# A minibinder on the helical face of a DUF3227 protein

The surface covered by the binder was a largely helical face of a DUF3227 domain-containing protein from a Thermoproteota archaeon. Leucines, a glycine and an alanine made up much of its nonpolar middle, and basic side chains lined its edges. The binder was a helical miniprotein of 64 residues.

Target sequence: MNEQEFHPDPEKLDFFLRQVVRPLGPGLMALMIRHLKKEFKDMNWIQVLLEHPSKFYELLSISLGGDERADLFIKMISAYLLTEFRVYFDAEELIASLRSGSKNYVKKFFMEVLKAMGEIRVVKL

Starting binder: SLEKIKKELKIILEFRLAIPITILKEKEEADDEDEEFLNFIESKGGEEYFKKKVKEIKEEIAAL

Predicted complex (target, then binder):
């Protein structure tokens, strides 16, 4: 119904995800990009997340060595958003949505993240 | 509680450990299409950087 109206800015999503993974060290992004490039040759990783959320979760799990670590990563995102942007979301619900491939909830979640990041940049500058 | 904090810290450290281990493993599988991946590894100082990270994180886990 409104799939054509959801057009997140890929550069802002990329910046967000790179900020979230930075405390874990530089390697996770390199692993994710390698795996995503092999599976989705012509798509960037943001397109894969939004278009194929369950495959994105699978590749995250492979990169981290298991589903338990993928879940922990998503919980760390939840803590980061609460701490840095004062945005609360249910990490278990996001995990379930990624695993099941629920595009609408994943898109809604990232719309809220982008909105929060835009507001913080305006206020801080 | 202290016990919960130590358990969570160990989980986080094992999480951080998995990344350099996987990078070293996948570097051995890398081919011509992995130029960006290999350039990333080189930009950090090559395999030695990641081997050092593995050792350091294992020591942090052992100290718990």
């Amino acid at each position: 119904m409104n799939e054509q109206e959801f057009h997140p800015d890929p550069e802002k999503l990329d910046f967000f995800l790179r900020q979230v993974v930075r405390p874990l060290g530089p390697g996770l992004m390199a692993l994710m990009i390698r795996h995503l490039k092999k599976e989705f040759k012509d798509m960037n990783w943001i397109q894969v997340l939004l278009e194929h959320p369950s495959k994105f979760y699978e590749l995250l799990s492979i990169s981290l060595g298991g589903d338990e670590r993928a879940d922990l990563f998503i919980k760390m995102i939840s803590a980061y958003l609460l701490t840095e942007f004062r945005v609360y979301f249910d990490a278990e619900e996001l995990i379930a949505s990624l695993r099941s491939g629920s595009k609408n909830y994943v898109k809604k979640f990232f719309m809220e993240v982008l909105k929060a990041m835009g507001e913080i940049r305006v206020v801080k500058l | 509680s202290l016990e919960k904090i130590k358990k969570e810290l160990k989980i986080i450290l094992e999480f951080r450990l998995a990344i350099p281990i996987t990078i070293l493993k996948e570097k051995e599988e890398a081919d011509d299409e992995d130029e960006e991946f290999l350039n990333f590894i080189e930009s950090k100082g090559g395999e030695e950087y990641f081997k050092k990270k593995v050792k350091e994180i294992k020591e942090e886990i052992a100290a718990l």

Every structure and binding effect described here was predicted by computation, not measured. Each design was made by mutating the best binder so far, called the current lead, and was compared with it. Mutations always refer to the binder.

## R16V and A18Y

The R16V, A18Y design was probably a much worse binder than the starting sequence. In the binder's first helix, Arg16 had rested against the target's Leu24, and Ala18 against its Arg69. The variant could not be placed reliably on the target, so neither lost reach at position 16 nor crowding at 18 could be singled out.

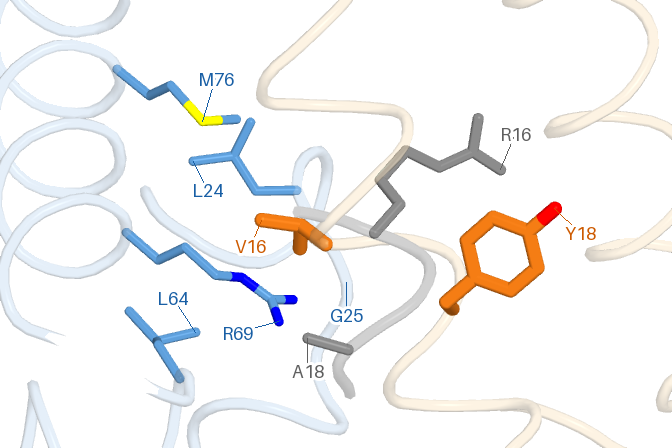
R16V and A18Y near the target's Leu24 and Arg69, with old side chains gray, new ones orange and target residues blue. Dashes in these pictures mark polar contacts in a single prediction; the discussion ignores those that don't recur across predictions.

## F40M

The predicted outcome of F40M was a gain of affinity, and this design became the current lead. Phe40, in the second helix, had covered the target's Pro26, Gly27 and Ala30. Met40 kept to Gly27 and Ala30, while the binder's Tyr49 took over Pro26 and its Ile19 left Gly27. A flexible side chain may have settled more easily on this shallow patch.

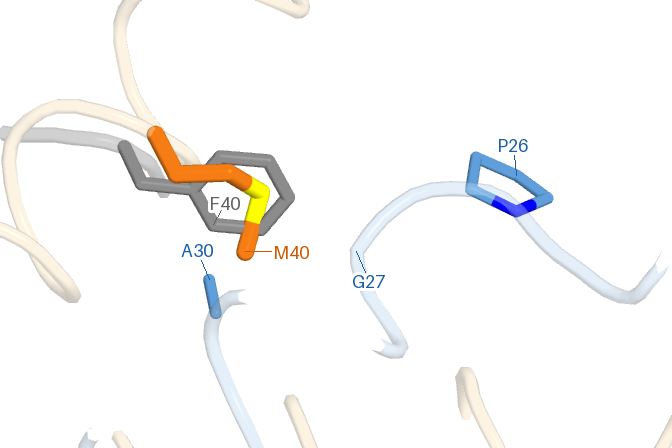
F40M with the target's Pro26, Gly27 and Ala30.

## E14L

With E14L, predicted binding fell steeply. Glu14 in the first helix had only grazed the target's Arg69, and leucine did the same. The binder even added contacts with the target's Leu24 and Pro26, so packing did not account for the loss. Removing a negative charge near an arginine may have contributed.

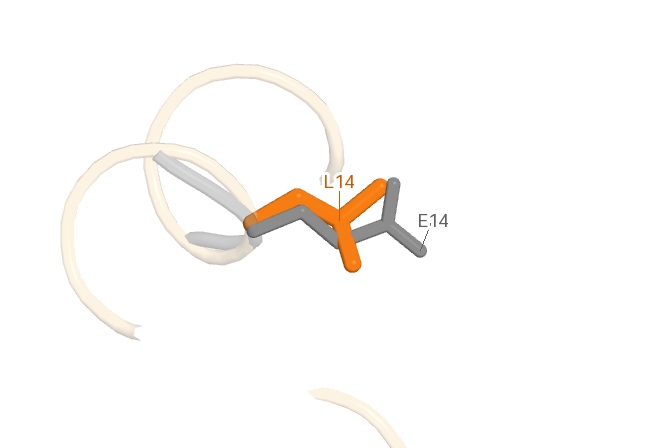
E14L, with no target residue close enough to be drawn.

## I19T

Between the current lead and the I19T design, the lead was by far the better predicted binder. Both side chains met the target's Leu28 from the first helix, and the binder's Phe50 gained a contact with the target's Pro26. Threonine, however, is smaller and brings a hydroxyl group, which probably suited this leucine-rich surface poorly.

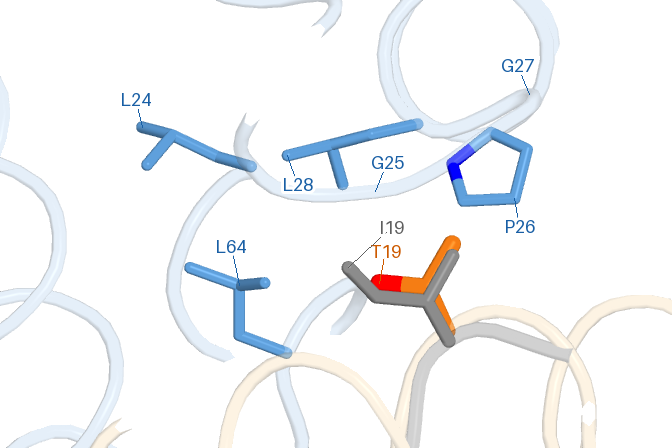
I19T among the target's Leu24, Gly27, Leu28 and Leu64.

## E29Q and F37W

E29Q with F37W gave a loss of predicted affinity. Glu29 had brushed the target's Arg34, whereas glutamine made no lasting contact. In the second helix, Phe37 had lain against the target's Ala30, Leu31 and Arg34. Tryptophan stayed on Arg34 and hydrogen-bonded to the Ala30 backbone, but gave up Leu31.

The binder's Glu26, Asp34 and Met40 also lost packing, while new contacts formed at the target's Gly25 and Pro26. The larger ring may have shifted the binder, although its effect was not separated from that of the lost charge.

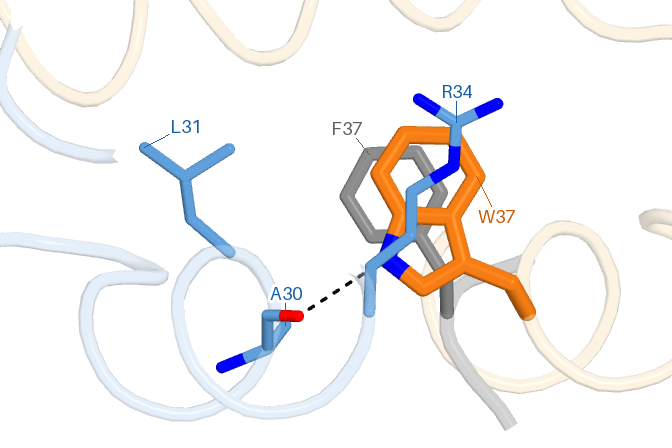
F37W with the target's Ala30, Leu31 and Arg34.

## F50M

F50M probably made a much weaker binder. Phe50, in the third helix, had scarcely reached the target's Pro26, and methionine had no stable contact. The binder's Tyr49 lost Pro26, and its Ile19 replaced Met40 on the target's Gly27. The ring may have served mainly to brace the binder's own helices.

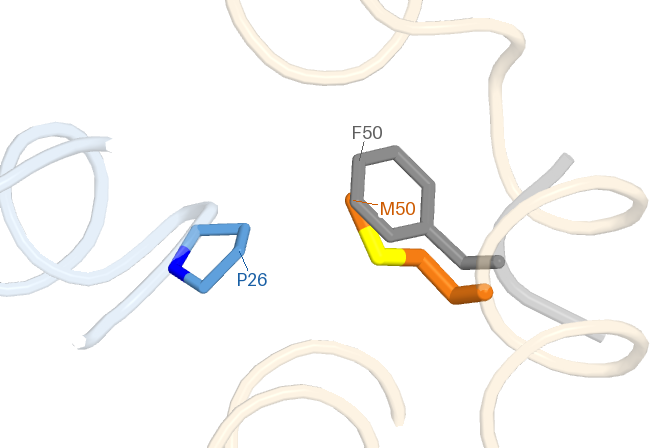
F50M near the target's Pro26.

## T22Y

For T22Y, the prediction was a large loss of affinity. Thr22 in the first helix had sat against the target's Leu31, whereas tyrosine lay on Gly65, in a target loop. The ring was apparently too large for the space beside Leu31.

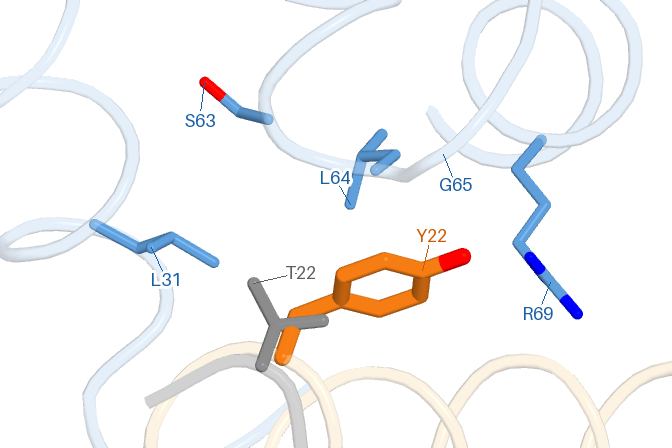
T22Y with the target's Leu31, Ser63, Leu64 and Gly65.

## F15L and M40F

Modelled binding rose with F15L and M40F, which were carried into a new lead. Phe15 in the first helix had touched the target's Leu64, Arg69, Leu72, Phe73 and Met76. Leucine gave up Leu64 and Met76 but reached Leu24. The binder's Ile11 now met the target's Leu72, and its Arg16 and Ile19 met Leu24. The restored Phe40 again covered the target's Pro26, Gly27 and Ala30.

Because M40F undid the earlier mutation, this design differed from the start by F15L alone, so leucine accounted for its advantage over that sequence. The smaller side chain may have let the helix seat more closely.

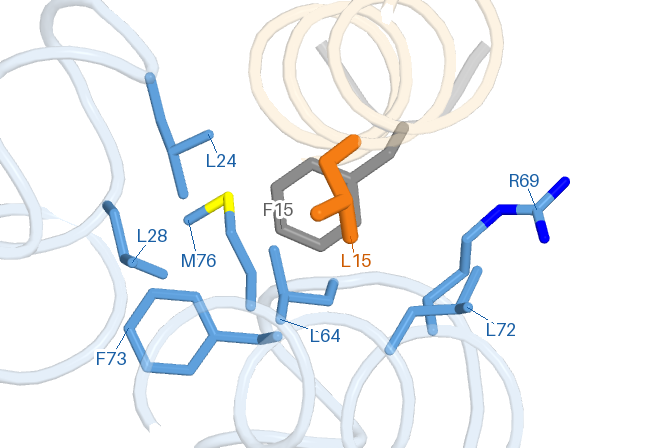
F15L among the target's Leu24, Leu64, Arg69, Leu72 and Phe73.

## E26L and A30R

Set against the E26L, A30R design, the current lead was expected to bind far better. Glu26 in the first helix had lain against the target's Leu31 and His35, with a salt bridge to Arg34 and a hydrogen bond to His35. The binder's Ala30, in a loop, had been at the fringe of Arg34. No dependable binding arrangement emerged for the variant. Removing an acid and adding a base beside an arginine could each have hurt.

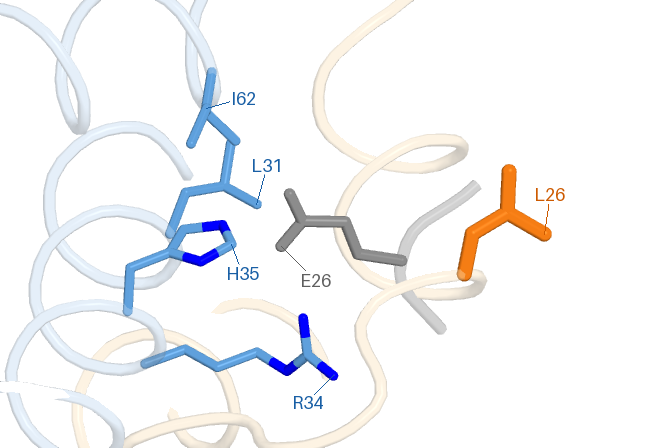
E26L, laid onto the earlier design's pose, with the target's Leu31, Arg34 and His35.

## E26S

E26S lowered predicted affinity. Serine touched the target's Arg34 but kept neither the salt bridge to it nor the hydrogen bond to His35. A new salt bridge from the binder's Asp31 to the target's Lys38 apparently did not compensate. This single mutation suggested that the carboxylate mattered.

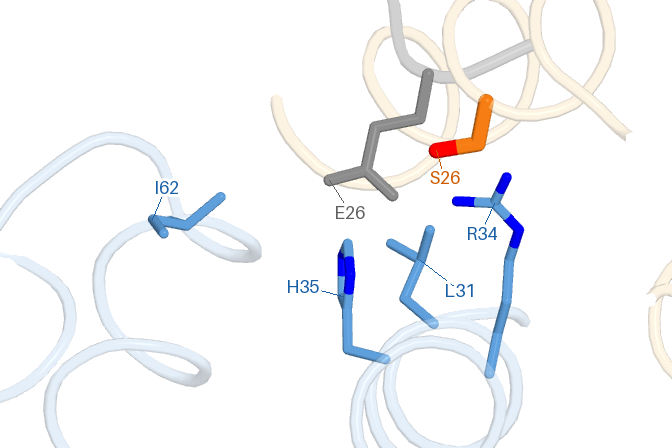
E26S with the target's Leu31, Arg34 and His35.

## A18G and F37L

The design carrying A18G and F37L was probably a far poorer binder. In the current lead, Ala18 touched the target's Leu64, and Phe37 spanned its Ala30, Leu31 and Arg34. The variant's position on the target was uncertain. Both mutations removed nonpolar surface, and glycine also tends to weaken a helix, so either could have been responsible.

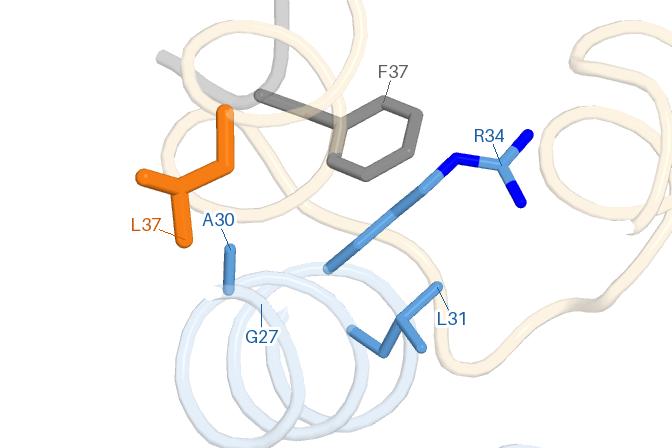
F37L, laid onto the earlier design's pose, with the target's Ala30, Leu31 and Arg34.

## E26D

The predicted result of E26D was essentially no change in affinity, and the lead kept Glu26. Though shorter, aspartate preserved the salt bridge to the target's Arg34, the hydrogen bond to His35 and the contact with Leu31. Charge seemed to matter more here than length.

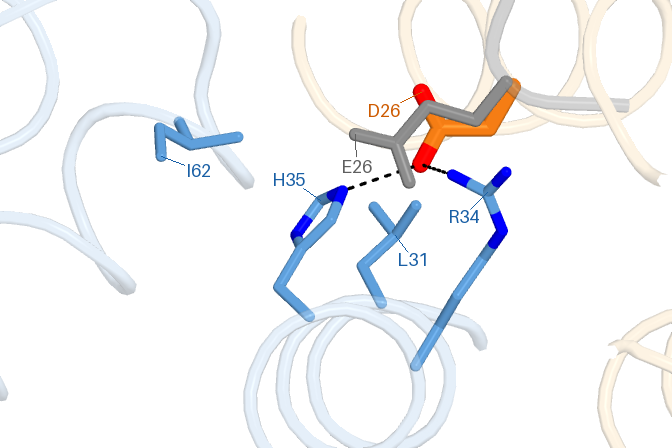
E26D with the target's Leu31, Arg34 and His35.

## D34V

Computed binding dropped sharply with D34V. From the loop between the binder's first and second helices, Asp34 had formed salt bridges with the target's Arg34 and Lys38. Valine can form no such pairs, and the variant had no well-defined place on the target. An acid was probably needed here, perhaps also to shape the loop.

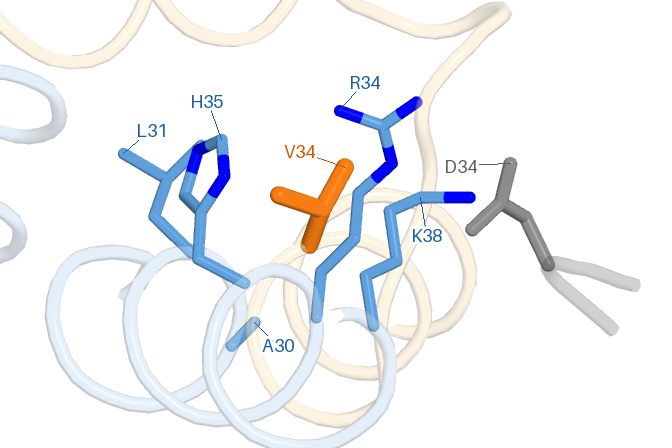
D34V, laid onto the earlier design's pose, with the target's Arg34 and Lys38.

## E14D and E36M

Of the E14D, E36M design and the current lead, the lead was predicted to be much the stronger binder. In that lead, Glu14 formed a salt bridge with the target's Arg69, and Glu36, in the second helix, formed one with its Lys37. The variant yielded no trustworthy complex. It shortened one acid and removed the other, and the two effects could not be told apart.

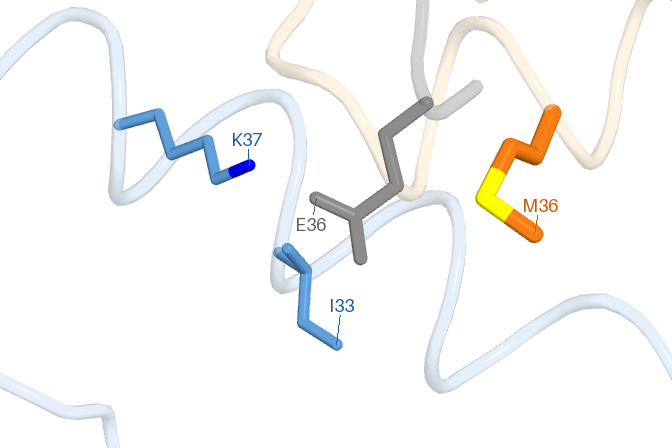
E36M, laid onto the earlier design's pose, with the target's Ile33 and Lys37.

## I23M and F40I

I23M with F40I brought a large loss of predicted affinity. Met23 kept the first-helix contacts of isoleucine with the target's Gly27 and Leu31. Ile40 retained the target's Ala30 but lost Pro26 and Gly27. Its branched side chain may have lacked the reach of phenylalanine or methionine, though a cost from Met23 could not be excluded.

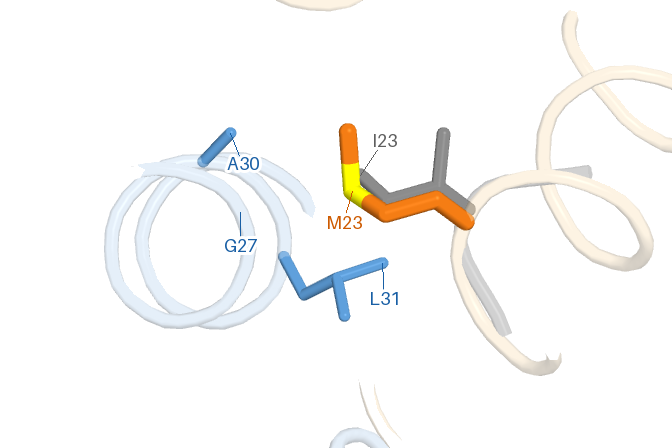
I23M with the target's Gly27, Ala30 and Leu31.

## E26H and A30K

E26H together with A30K probably gave a much worse binder. Histidine still hydrogen-bonded to the target's His35 and touched Arg34, but made no salt bridge, and Lys30 found no steady partner. The binder's Asp34 moved from the target's Arg34 to Lys37, while its Asp32 paired with Arg34. Making the binder more positive probably worked against this basic edge.

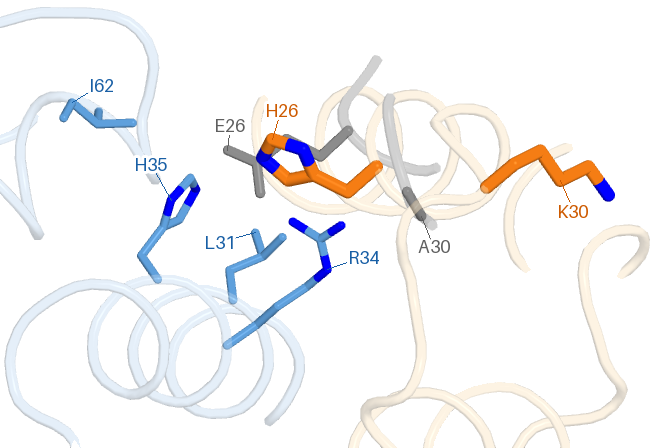
E26H and A30K near the target's Leu31, Arg34 and His35.

## I11V and E26D

For I11V with E26D, affinity was predicted to stay about level, and neither mutation was kept. Valine, like isoleucine, met the target's Leu72 from the first helix, and aspartate again held the target's Arg34 and His35. Since E26D alone had been neutral, the smaller side chain at position 11 also appeared to be tolerated.

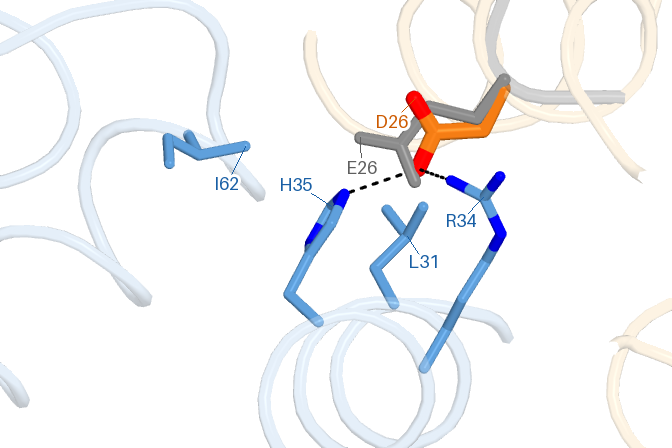
E26D in the I11V design, with the target's Leu31, Arg34 and His35.

## L15Q and A18K

Predicted binding went down steeply with L15Q and A18K. Glutamine kept the target's Leu24 and hydrogen-bonded to the Arg69 backbone, but abandoned Leu72 and Phe73. Where Ala18 had rested on the target's Leu64, lysine only skimmed Ser63, Leu64 and Gly65. The binder's Thr22 also lost its packing and hydrogen bond with Ser63. Either polar side chain may have disrupted this mostly nonpolar region.

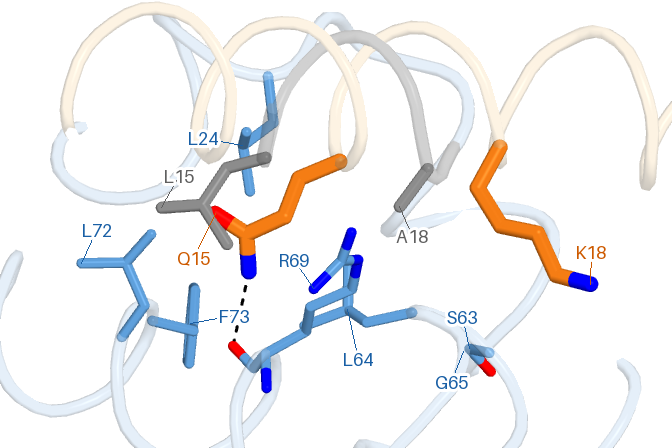
L15Q and A18K with the target's Leu24, Leu64, Arg69, Leu72 and Phe73.

## P20N and T22V

Compared with the current lead, the P20N, T22V design was the better predicted binder, and it became the lead. Neither proline nor asparagine at position 20 held a contact with the target. Val22 lay against the target's Leu31 and Ser63, as threonine had, but without the hydrogen bond to the Ser63 backbone. The binder's Leu15 added a contact with the target's Leu64.

Valine offers a nonpolar surface of about threonine's size, and removing proline may have relaxed the first helix. Neither mutation was tested alone.

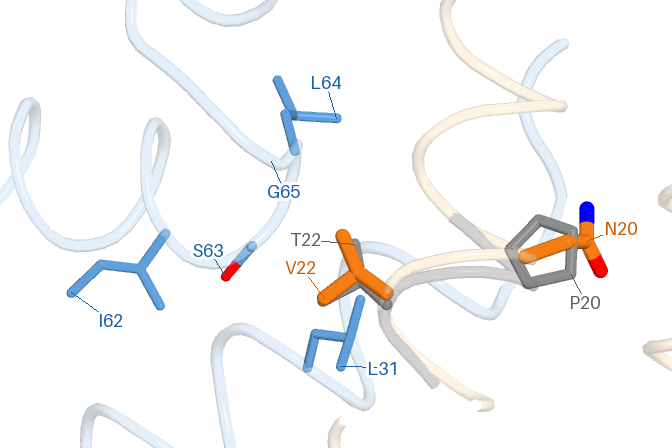
T22V and P20N near the target's Leu31, Ser63 and Leu64.

## The resulting binder

The best design overall carried F15L, P20N and T22V. It was predicted to bind far better than the start, with a confidently modelled interface.

Final binder: SLEKIKKELKIILELRLAINIVILKEKEEADDEDEEFLNFIESKGGEEYFKKKVKEIKEEIAAL

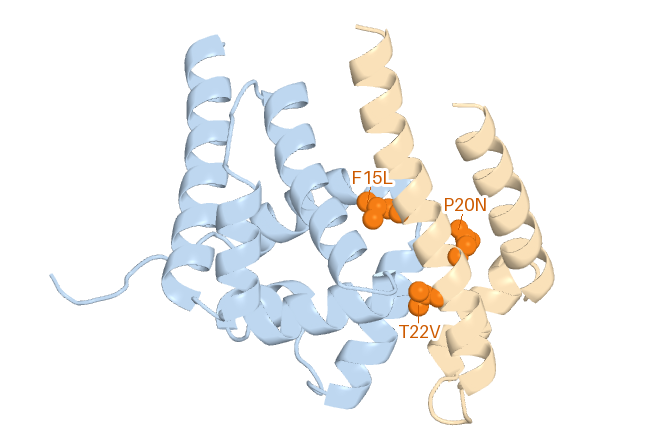
The final complex, with the target pale blue, the binder pale orange and side chains that differ from the start as orange spheres.

## What the target wants from a binder

The predictions favored compact nonpolar side chains along the binder's first helix. Leu15 faced the target's Leu24, Leu72 and Phe73, Ile19 covered its Leu28, and Val22 and Ile23 met its Leu31. Position 11 accepted isoleucine or valine. Threonine at 19 and tyrosine at 22 were strongly disfavored, and every replacement of Ala18 failed, although always in a pair of mutations.

In the second helix, the models favored keeping Phe37 over the target's Ala30 and Leu31, with phenylalanine or methionine at position 40 over Gly27. Phe50 was worth retaining despite its slight contact.

At the basic edges, the predictions favored acids: glutamate or aspartate at 26 for the target's Arg34 and His35, Asp34 for its Arg34 and Lys38, Glu14 near its Arg69 and, less certainly, Glu36 for its Lys37. The changes to avoid were removing these charges, adding positive charge near the target's Arg34, and putting polar or oversized side chains into the nonpolar middle.